The target was a DUF3846 domain-containing protein from Actinomycetes.

Target sequence: MNDLAGMQAAVGGYIQAIDLGPIASTFFVNEEGKITREPVNRRATLMWWLLNPSAVHMDVIVGPALLVGAPDEVGNSTDVPQDVTKLLFETKSYKAEFQTYDDSHRFYGNQRRFEDYFEAINHALGKAESWTAVQRCRVVPAED

Starting binder: MIRAVLLEADDDPDYSREFLALVFAARFATFRLREARRRGASRRELRELRELARIFRRRFSRLLRRRRRRQ

Predicted structure:
Amino acid sequence: MNDLAGMQAAVGGYIQAIDLGPIASTFFVNEEGKITREPVNRRATLMWWLLNPSAVHMDVIVGPALLVGAPDEVGNSTDVPQDVTKLLFETKSYKAEFQTYDDSHRFYGNQRRFEDYFEAINHALGKAESWTAVQRCRVVPAED
Amino acid sequence: MIRAVLLEADDDPDYSREFLALVFAARFATFRLREARRRGASRRELRELRELARIFRRRFSRLLRRRRRRQ
């Protein structure tokens, strides 16, 4: 059984699903949130843009956003993957790392640390955009 | 019940308005860059449009940092 009523209550109305395929997850949001002028959801928007670059600066998530795991083969929602909850909600310190086109075997870091994943990823994406040699960037726990 | 995480929206309408305004400005700058590339615009015009996009990205980053200070 899908817990549709609980999800509708959490977002305050009928749900719209936003696929977060790379982390095997889904956001449920109120499909009428922009019509009712709900406030921007910064963390949900940044998470969505990270995983769906085509949405960057094209759309935003407003109002509460319920994160669940992607649906199983019969369509039921699943648990948020534990590595997602550990990285995004249970980690205290983060570092940005970069991989260049000319050295695809390792990531380079620096000494900067962030307490917030979304600050870290915003920094990483900004640096990767301005530095054309960067092929990939990532944000990982800083185990200092 | 499945393990889920509820992310609450920001409760600051001035921040939300500023966020949306910057998003729309960045969207428009991105559109201009894409159109200029399709037209085969000059190297000079492309450089100027890329710089404009960088300006909006930097302003967006500053807005995210201000969010932590607004209560």

All structures and binding effects described here were computed rather than measured.

The first mutant combined I2W, L6I and F60N. The binder's I2 had rested against target V68, S77 and T78, its strand residue L6 against L66, and its second-helix F60 against L46. Honestly, the prediction looked like a step backward, and the starting design remained the current lead. No reliable pose emerged, so the loss could not be traced to any one mutation.

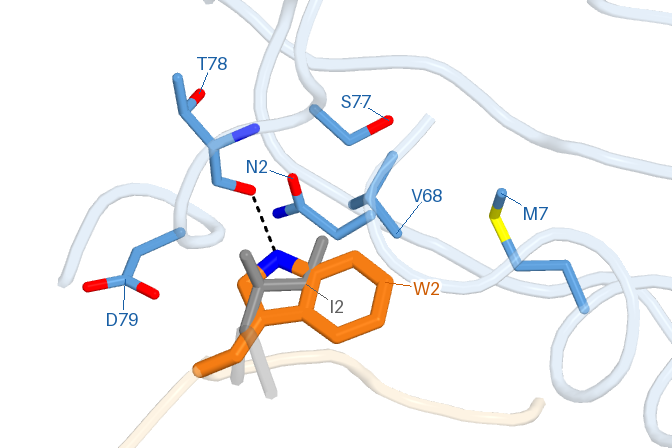
I2W near target V68, S77 and T78, with the old side chain gray, the new one orange and target residues blue. Only one of the repeated predictions is pictured each time, with dashes for its possible hydrogen bonds; a bond that most other predictions lack is treated as absent in the text.

Next came R27Q, in the first helix where the arginine met target H57, and A41G, at a loop position without lasting target contact. The binder was predicted to bind as before, and the current lead stayed. Q27 only grazed target W49 and V56, and G41 remained uninvolved, suggesting that neither original side chain was essential here.

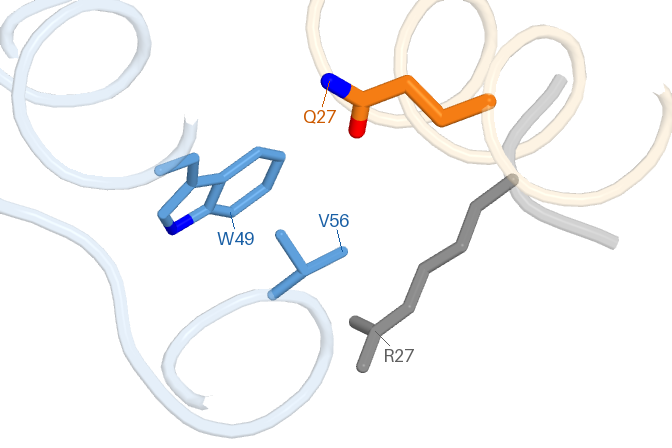
R27Q near target W49 and V56, with the old binder overlaid on the new pose.

V5I was paired with F60I. The binder's V5 had made a backbone hydrogen bond to target L67 and touched L67 and F89, while F60 lay against L46. With these in place, modelled engagement was far better, and this mutant became the current lead. I5 kept the valine's contacts and added target V80, while I60 met N122 instead of L46. An extra carbon probably filled the hydrophobic patch better while preserving strand-friendly branching, though F60I may share the credit.

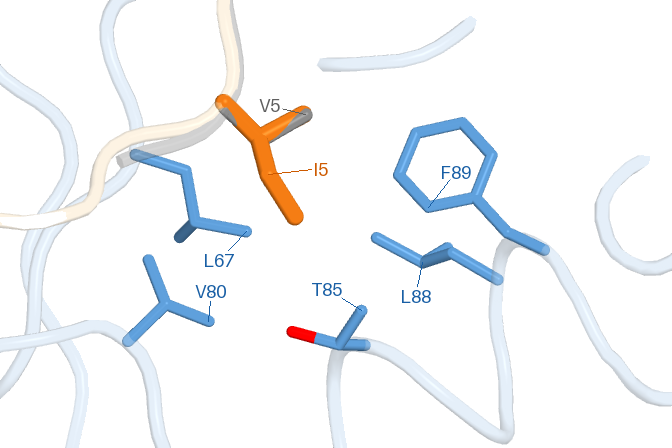
V5I among target L67, V80, T85, L88 and F89.

A4E, I5F and D10S followed. The binder's A4 had touched target L66, I5 had sat among L67, V80 and F89, and D10 had formed a salt bridge with R42. The computed result looked like a large step backward, and the mutations were dropped. The pose was too uncertain to read. A charge beside leucine, an oversized ring and a missing salt bridge were all plausible causes.

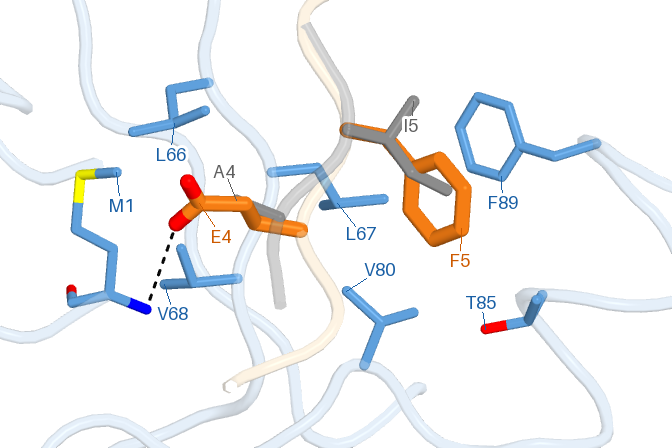
I5F and A4E near target L66, L67, V80 and F89.

The next mutant carried L7F, Y15F and S16T. The binder's L7 had touched target F27, R43 and A44, Y15 had no persistent partner, and S16 hydrogen-bonded to the V40 backbone. Predicted binding improved, making this the current lead. F7 retained the backbone bonds to target N41 and A65 and extended its side-chain contacts to M47, A65, L67, L88 and F118. F15 settled against V40 and R42, and T16 preserved the serine's bond. Fuller occupation of a largely hydrophobic pocket was an attractive explanation, but L7F was not tested alone.

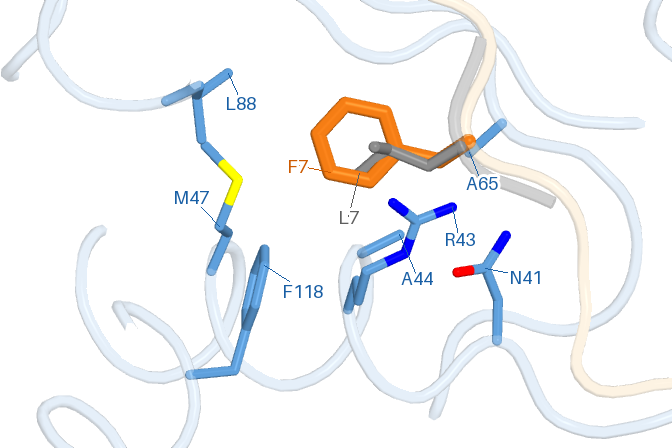
L7F among target R43, A44, M47, A65, L88 and F118.

R3P was combined with S61D. The binder's R3 had hydrogen-bonded through its backbone to target D79 and V80, and S61 had bonded to E119. With both in place, the target was predicted to be engaged far worse than by the current lead, which was kept. P3 lost both bonds, binder I2 shifted toward target V80, T85 and F89, and D61 bonded to N122. Proline lacks a backbone NH, which probably disturbed the approach to the strand, and aspartate may have been unwelcome near acidic E119.

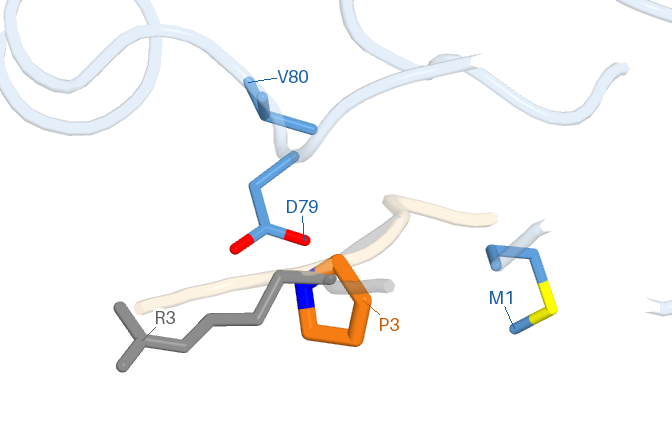
R3P beside target D79 and V80.

R3P appeared again with I2P and R70S. The binder's I2 had touched target V68, S77 and T78, R3 had bonded to D79 and V80, and R70 had no regular contact. This looked like a large setback in the model and was discarded. P2 and S70 held no lasting contacts, while P3 kept the backbone bond to V80 but lost the one to D79. A second loss with that bond missing pointed toward R3P.

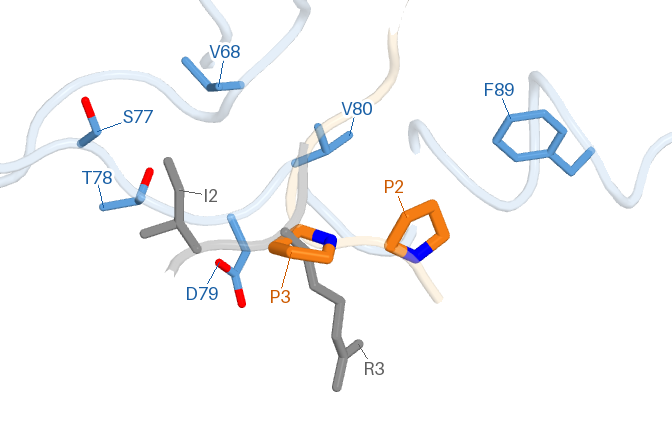
R3P and I2P near target V68, S77, T78, D79 and V80.

F7I and F19L replaced two binder rings, one in the pocket lined by target M47, L88 and F118, the other against V40, R42 and L46. Binding was predicted to be about the same, so the current lead kept both phenylalanines. I7 preserved the backbone bonds but its side chain touched only target F27, R43 and F89, and L19 retained only R42. Binder I5, T16 and L20 found new contacts that may have compensated. Evidently the model did not require a ring at position 7, which tempered the earlier case for L7F.

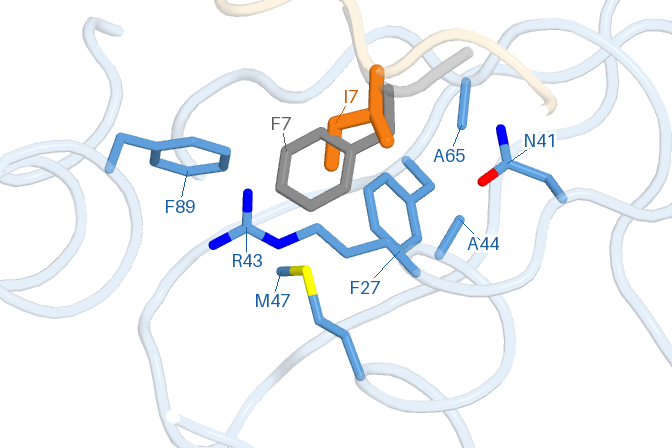
F7I among target F27, R43, A44, M47 and F89.

L6F, R57F and I60F came together. The binder's L6 had touched target L66, R57 had bonded to N122 and formed a salt bridge with E129, and I60 had touched N122. Modelled engagement was worse, leaving the current lead unchanged. F6 added target A10 and P64, F57 lay against H57, L125, G126 and E129, and F60 met W49. The new contacts apparently did not make up for the lost polar bonds, or the added bulk unsettled the second helix.

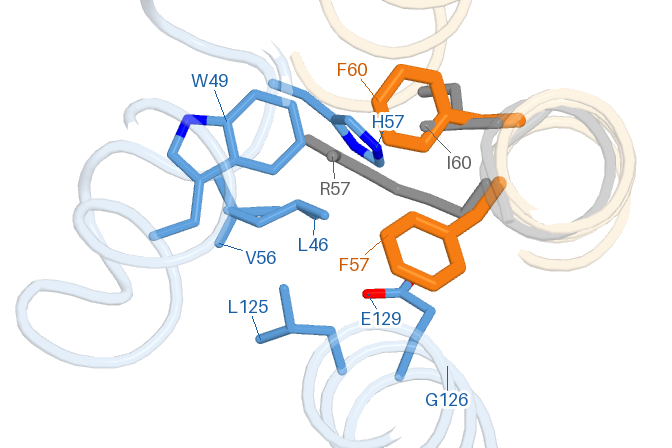
R57F and I60F near target W49, H57, L125, G126 and E129, with the old binder overlaid on the new pose.

I2L and L6N altered the binder residues lying against target V68, S77 and T78 and against L66, respectively. Honestly, the prediction looked far worse, and neither was kept. L2 preserved the isoleucine's contacts, whereas N6 only skimmed P64, A65 and L66. The asparagine was the likelier culprit, being polar and less suited to a strand.

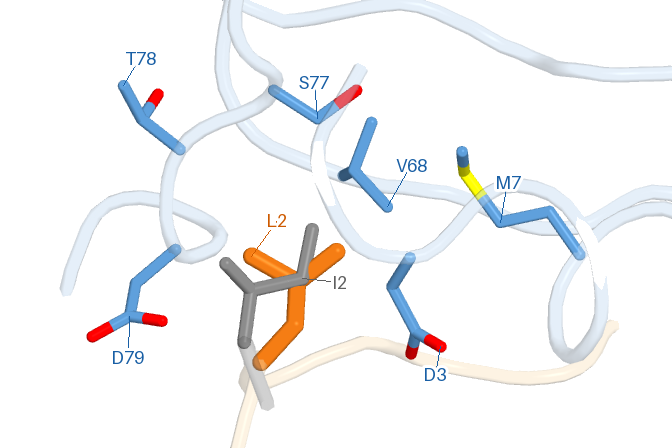
I2L beside target V68, S77 and T78.

R57E and S61D changed the binder's salt-bridge partner for target E129 and its hydrogen-bond partner for E119. The binder was expected to bind far less readily, and the current lead stood. E57 touched target H57, but both new carboxylates sat close to E129. Replacing attraction with repulsion along this acidic helix probably explained the loss.

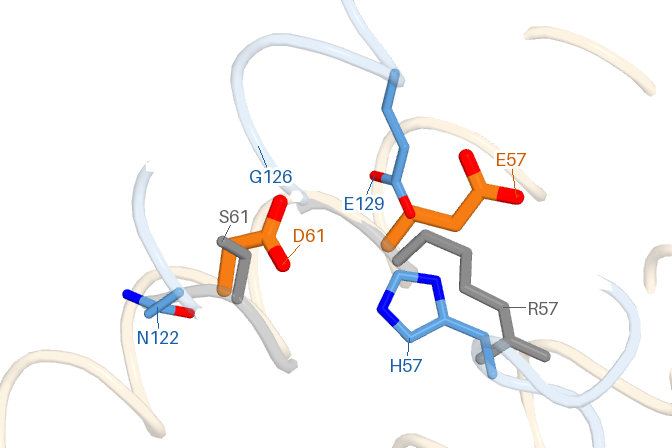
R57E and S61D near target H57, N122 and E129, with the old binder overlaid on the new pose.

M1G was paired with R68Q. The binder's M1 had only brushed target D3, and R68 had rested against D116. With these in place, predicted engagement was better, and the mutant became the current lead. G1 had no stable partner, while Q68 hydrogen-bonded to target R42 and D116 and touched E119. An amide can both donate and accept hydrogen bonds, which likely suited this mix of charges, although M1G could have contributed.

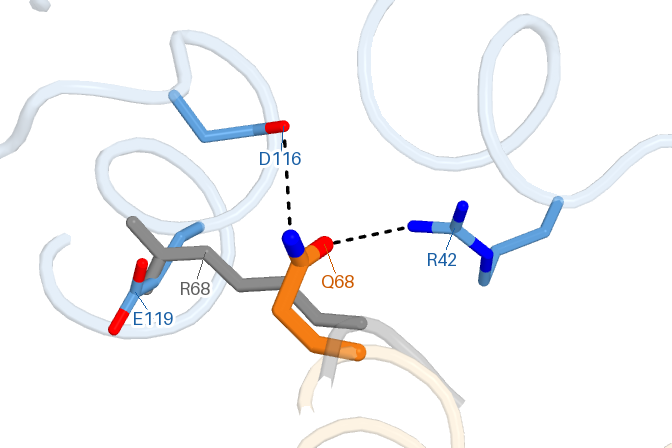
R68Q among target R42, D116 and E119.

R3P, R57K and S61D were then combined. The binder's R3 had made backbone bonds to target D79 and V80 and a salt bridge with D79, R57 had touched H57 and paired with E129, and S61 had grazed N122. The modelled outcome looked like a large step backward, and the set was dropped. No trustworthy pose was obtained. Both R3P and S61D had featured in earlier losses, so this said little about the lysine.

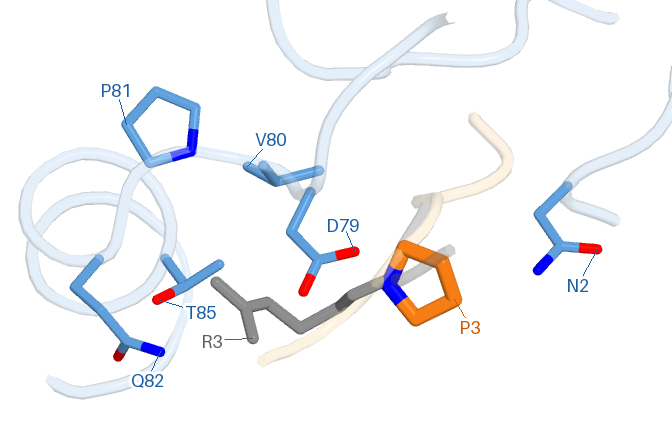
R3P near target D79, V80 and P81.

Another mutant joined I2P, R57K and R67H. The binder's I2 had touched target V68, S77 and T78, R57 had paired with E129, and R67 had lain against the like-charged R42. The binder was predicted to bind more readily and took over as the current lead. P2 still touched S77 and T78, K57 preserved the salt bridge, and H67 stayed against R42. A mostly neutral histidine plausibly relieved repulsion. I2P and R57K were at least tolerable here, strengthening the suspicion that their earlier companions had caused those losses.

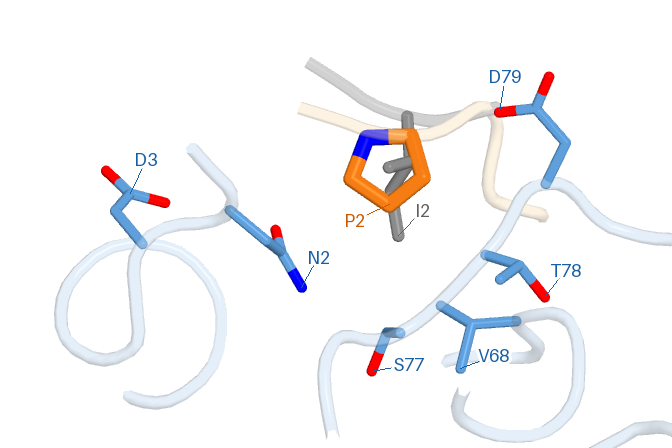
I2P beside target V68, S77 and T78.

F19Y, A26T and Q68R followed. The binder's F19 had sat among target V40, T45, W49 and V60, A26 had barely reached H57, and Q68 had bonded to R42 and D116. Computed engagement was far worse, so the current lead was retained. Y19 lost T45, T26 made firmer contact with H57, and R68 lost both hydrogen bonds. The reversal supported glutamine at 68, though a hydroxyl in the mostly nonpolar site at 19 may also have hurt.

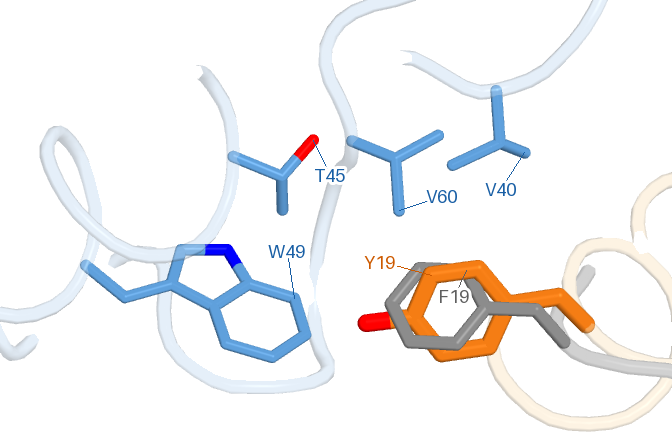
F19Y among target V40, T45, W49 and V60.

E8Q, A26L and R65F changed peripheral binder residues: E8 had skimmed target N41, R43 and P64, A26 had skimmed H57, and R65 had skimmed N122. This looked like a large predicted loss and was not adopted. Q8 and F65 remained marginal, while L26 pressed against H57. Binder F19, L20 and V23 each lost a contact, so extra bulk at 26 may have displaced the first helix, but the contacts did not clearly explain so large a drop.

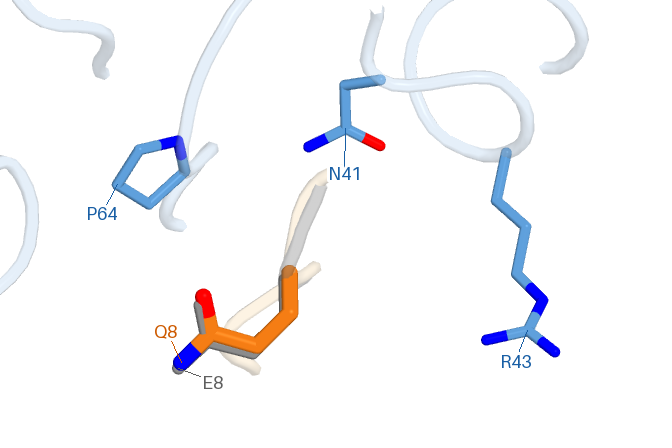
E8Q near target N41, R43 and P64.

D10N, R27E and F31K were tried together. The binder's D10 had bonded to the backbones of target V40 and R42 and formed a salt bridge with R42. R27 had bonded to the M58 backbone, and both it and F31 had touched M58. The binder was predicted to bind far less readily, and the current lead held. N10 kept the backbone bonds but lost the salt bridge, E27 lost its hydrogen bond, and K31 still touched M58. Since glutamine had been tolerated at 27 in an earlier design, the lost salt bridge or the new charges beside methionine seemed the likelier causes.

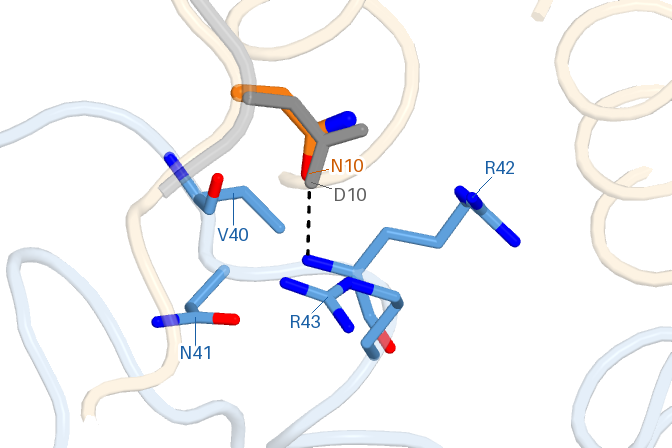
D10N beside target V40, N41, R42 and R43.

The best design overall carried M1G, I2P, V5I, L7F, Y15F, S16T, R57K, F60I, R67H and R68Q. It was predicted to bind far better than the start, with a confidently modelled interface.

Final binder: GPRAILFEADDDPDFTREFLALVFAARFATFRLREARRRGASRRELRELRELARIFKRRISRLLRRHQRRQ

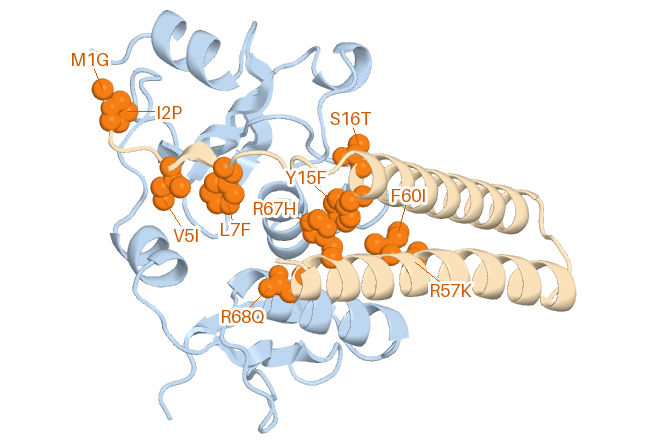
The final complex, with the target pale blue, the binder pale orange and side chains that differ from the start as orange spheres.

The predictions favored a binder strand paired with target A65 and L67, preceded by a non-proline residue at binder position 3 whose backbone could bond to D79 and V80. They favored isoleucine at 5 against target L67, V80 and F89, leucine at 6 against L66, and a hydrophobic residue at 7, where phenylalanine reached furthest but isoleucine was tolerated. On the first helix, nonpolar residues at 15, 19, 20 and 23 covered the surface around target V40, W49 and V60.

Around target R42, the favored binder residues were aspartate at 10, histidine at 67 and glutamine at 68. The second helix also did best with a positive charge at 57 facing target E129, isoleucine at 60 and serine at 61. The changes to avoid were proline at 3, a polar residue at 6, acids at 57 or 61, loss of the charge at 10 and, more tentatively, extra bulk at 5, 26 or 60. Because mutations always came in groups, each of these preferences remained an inference.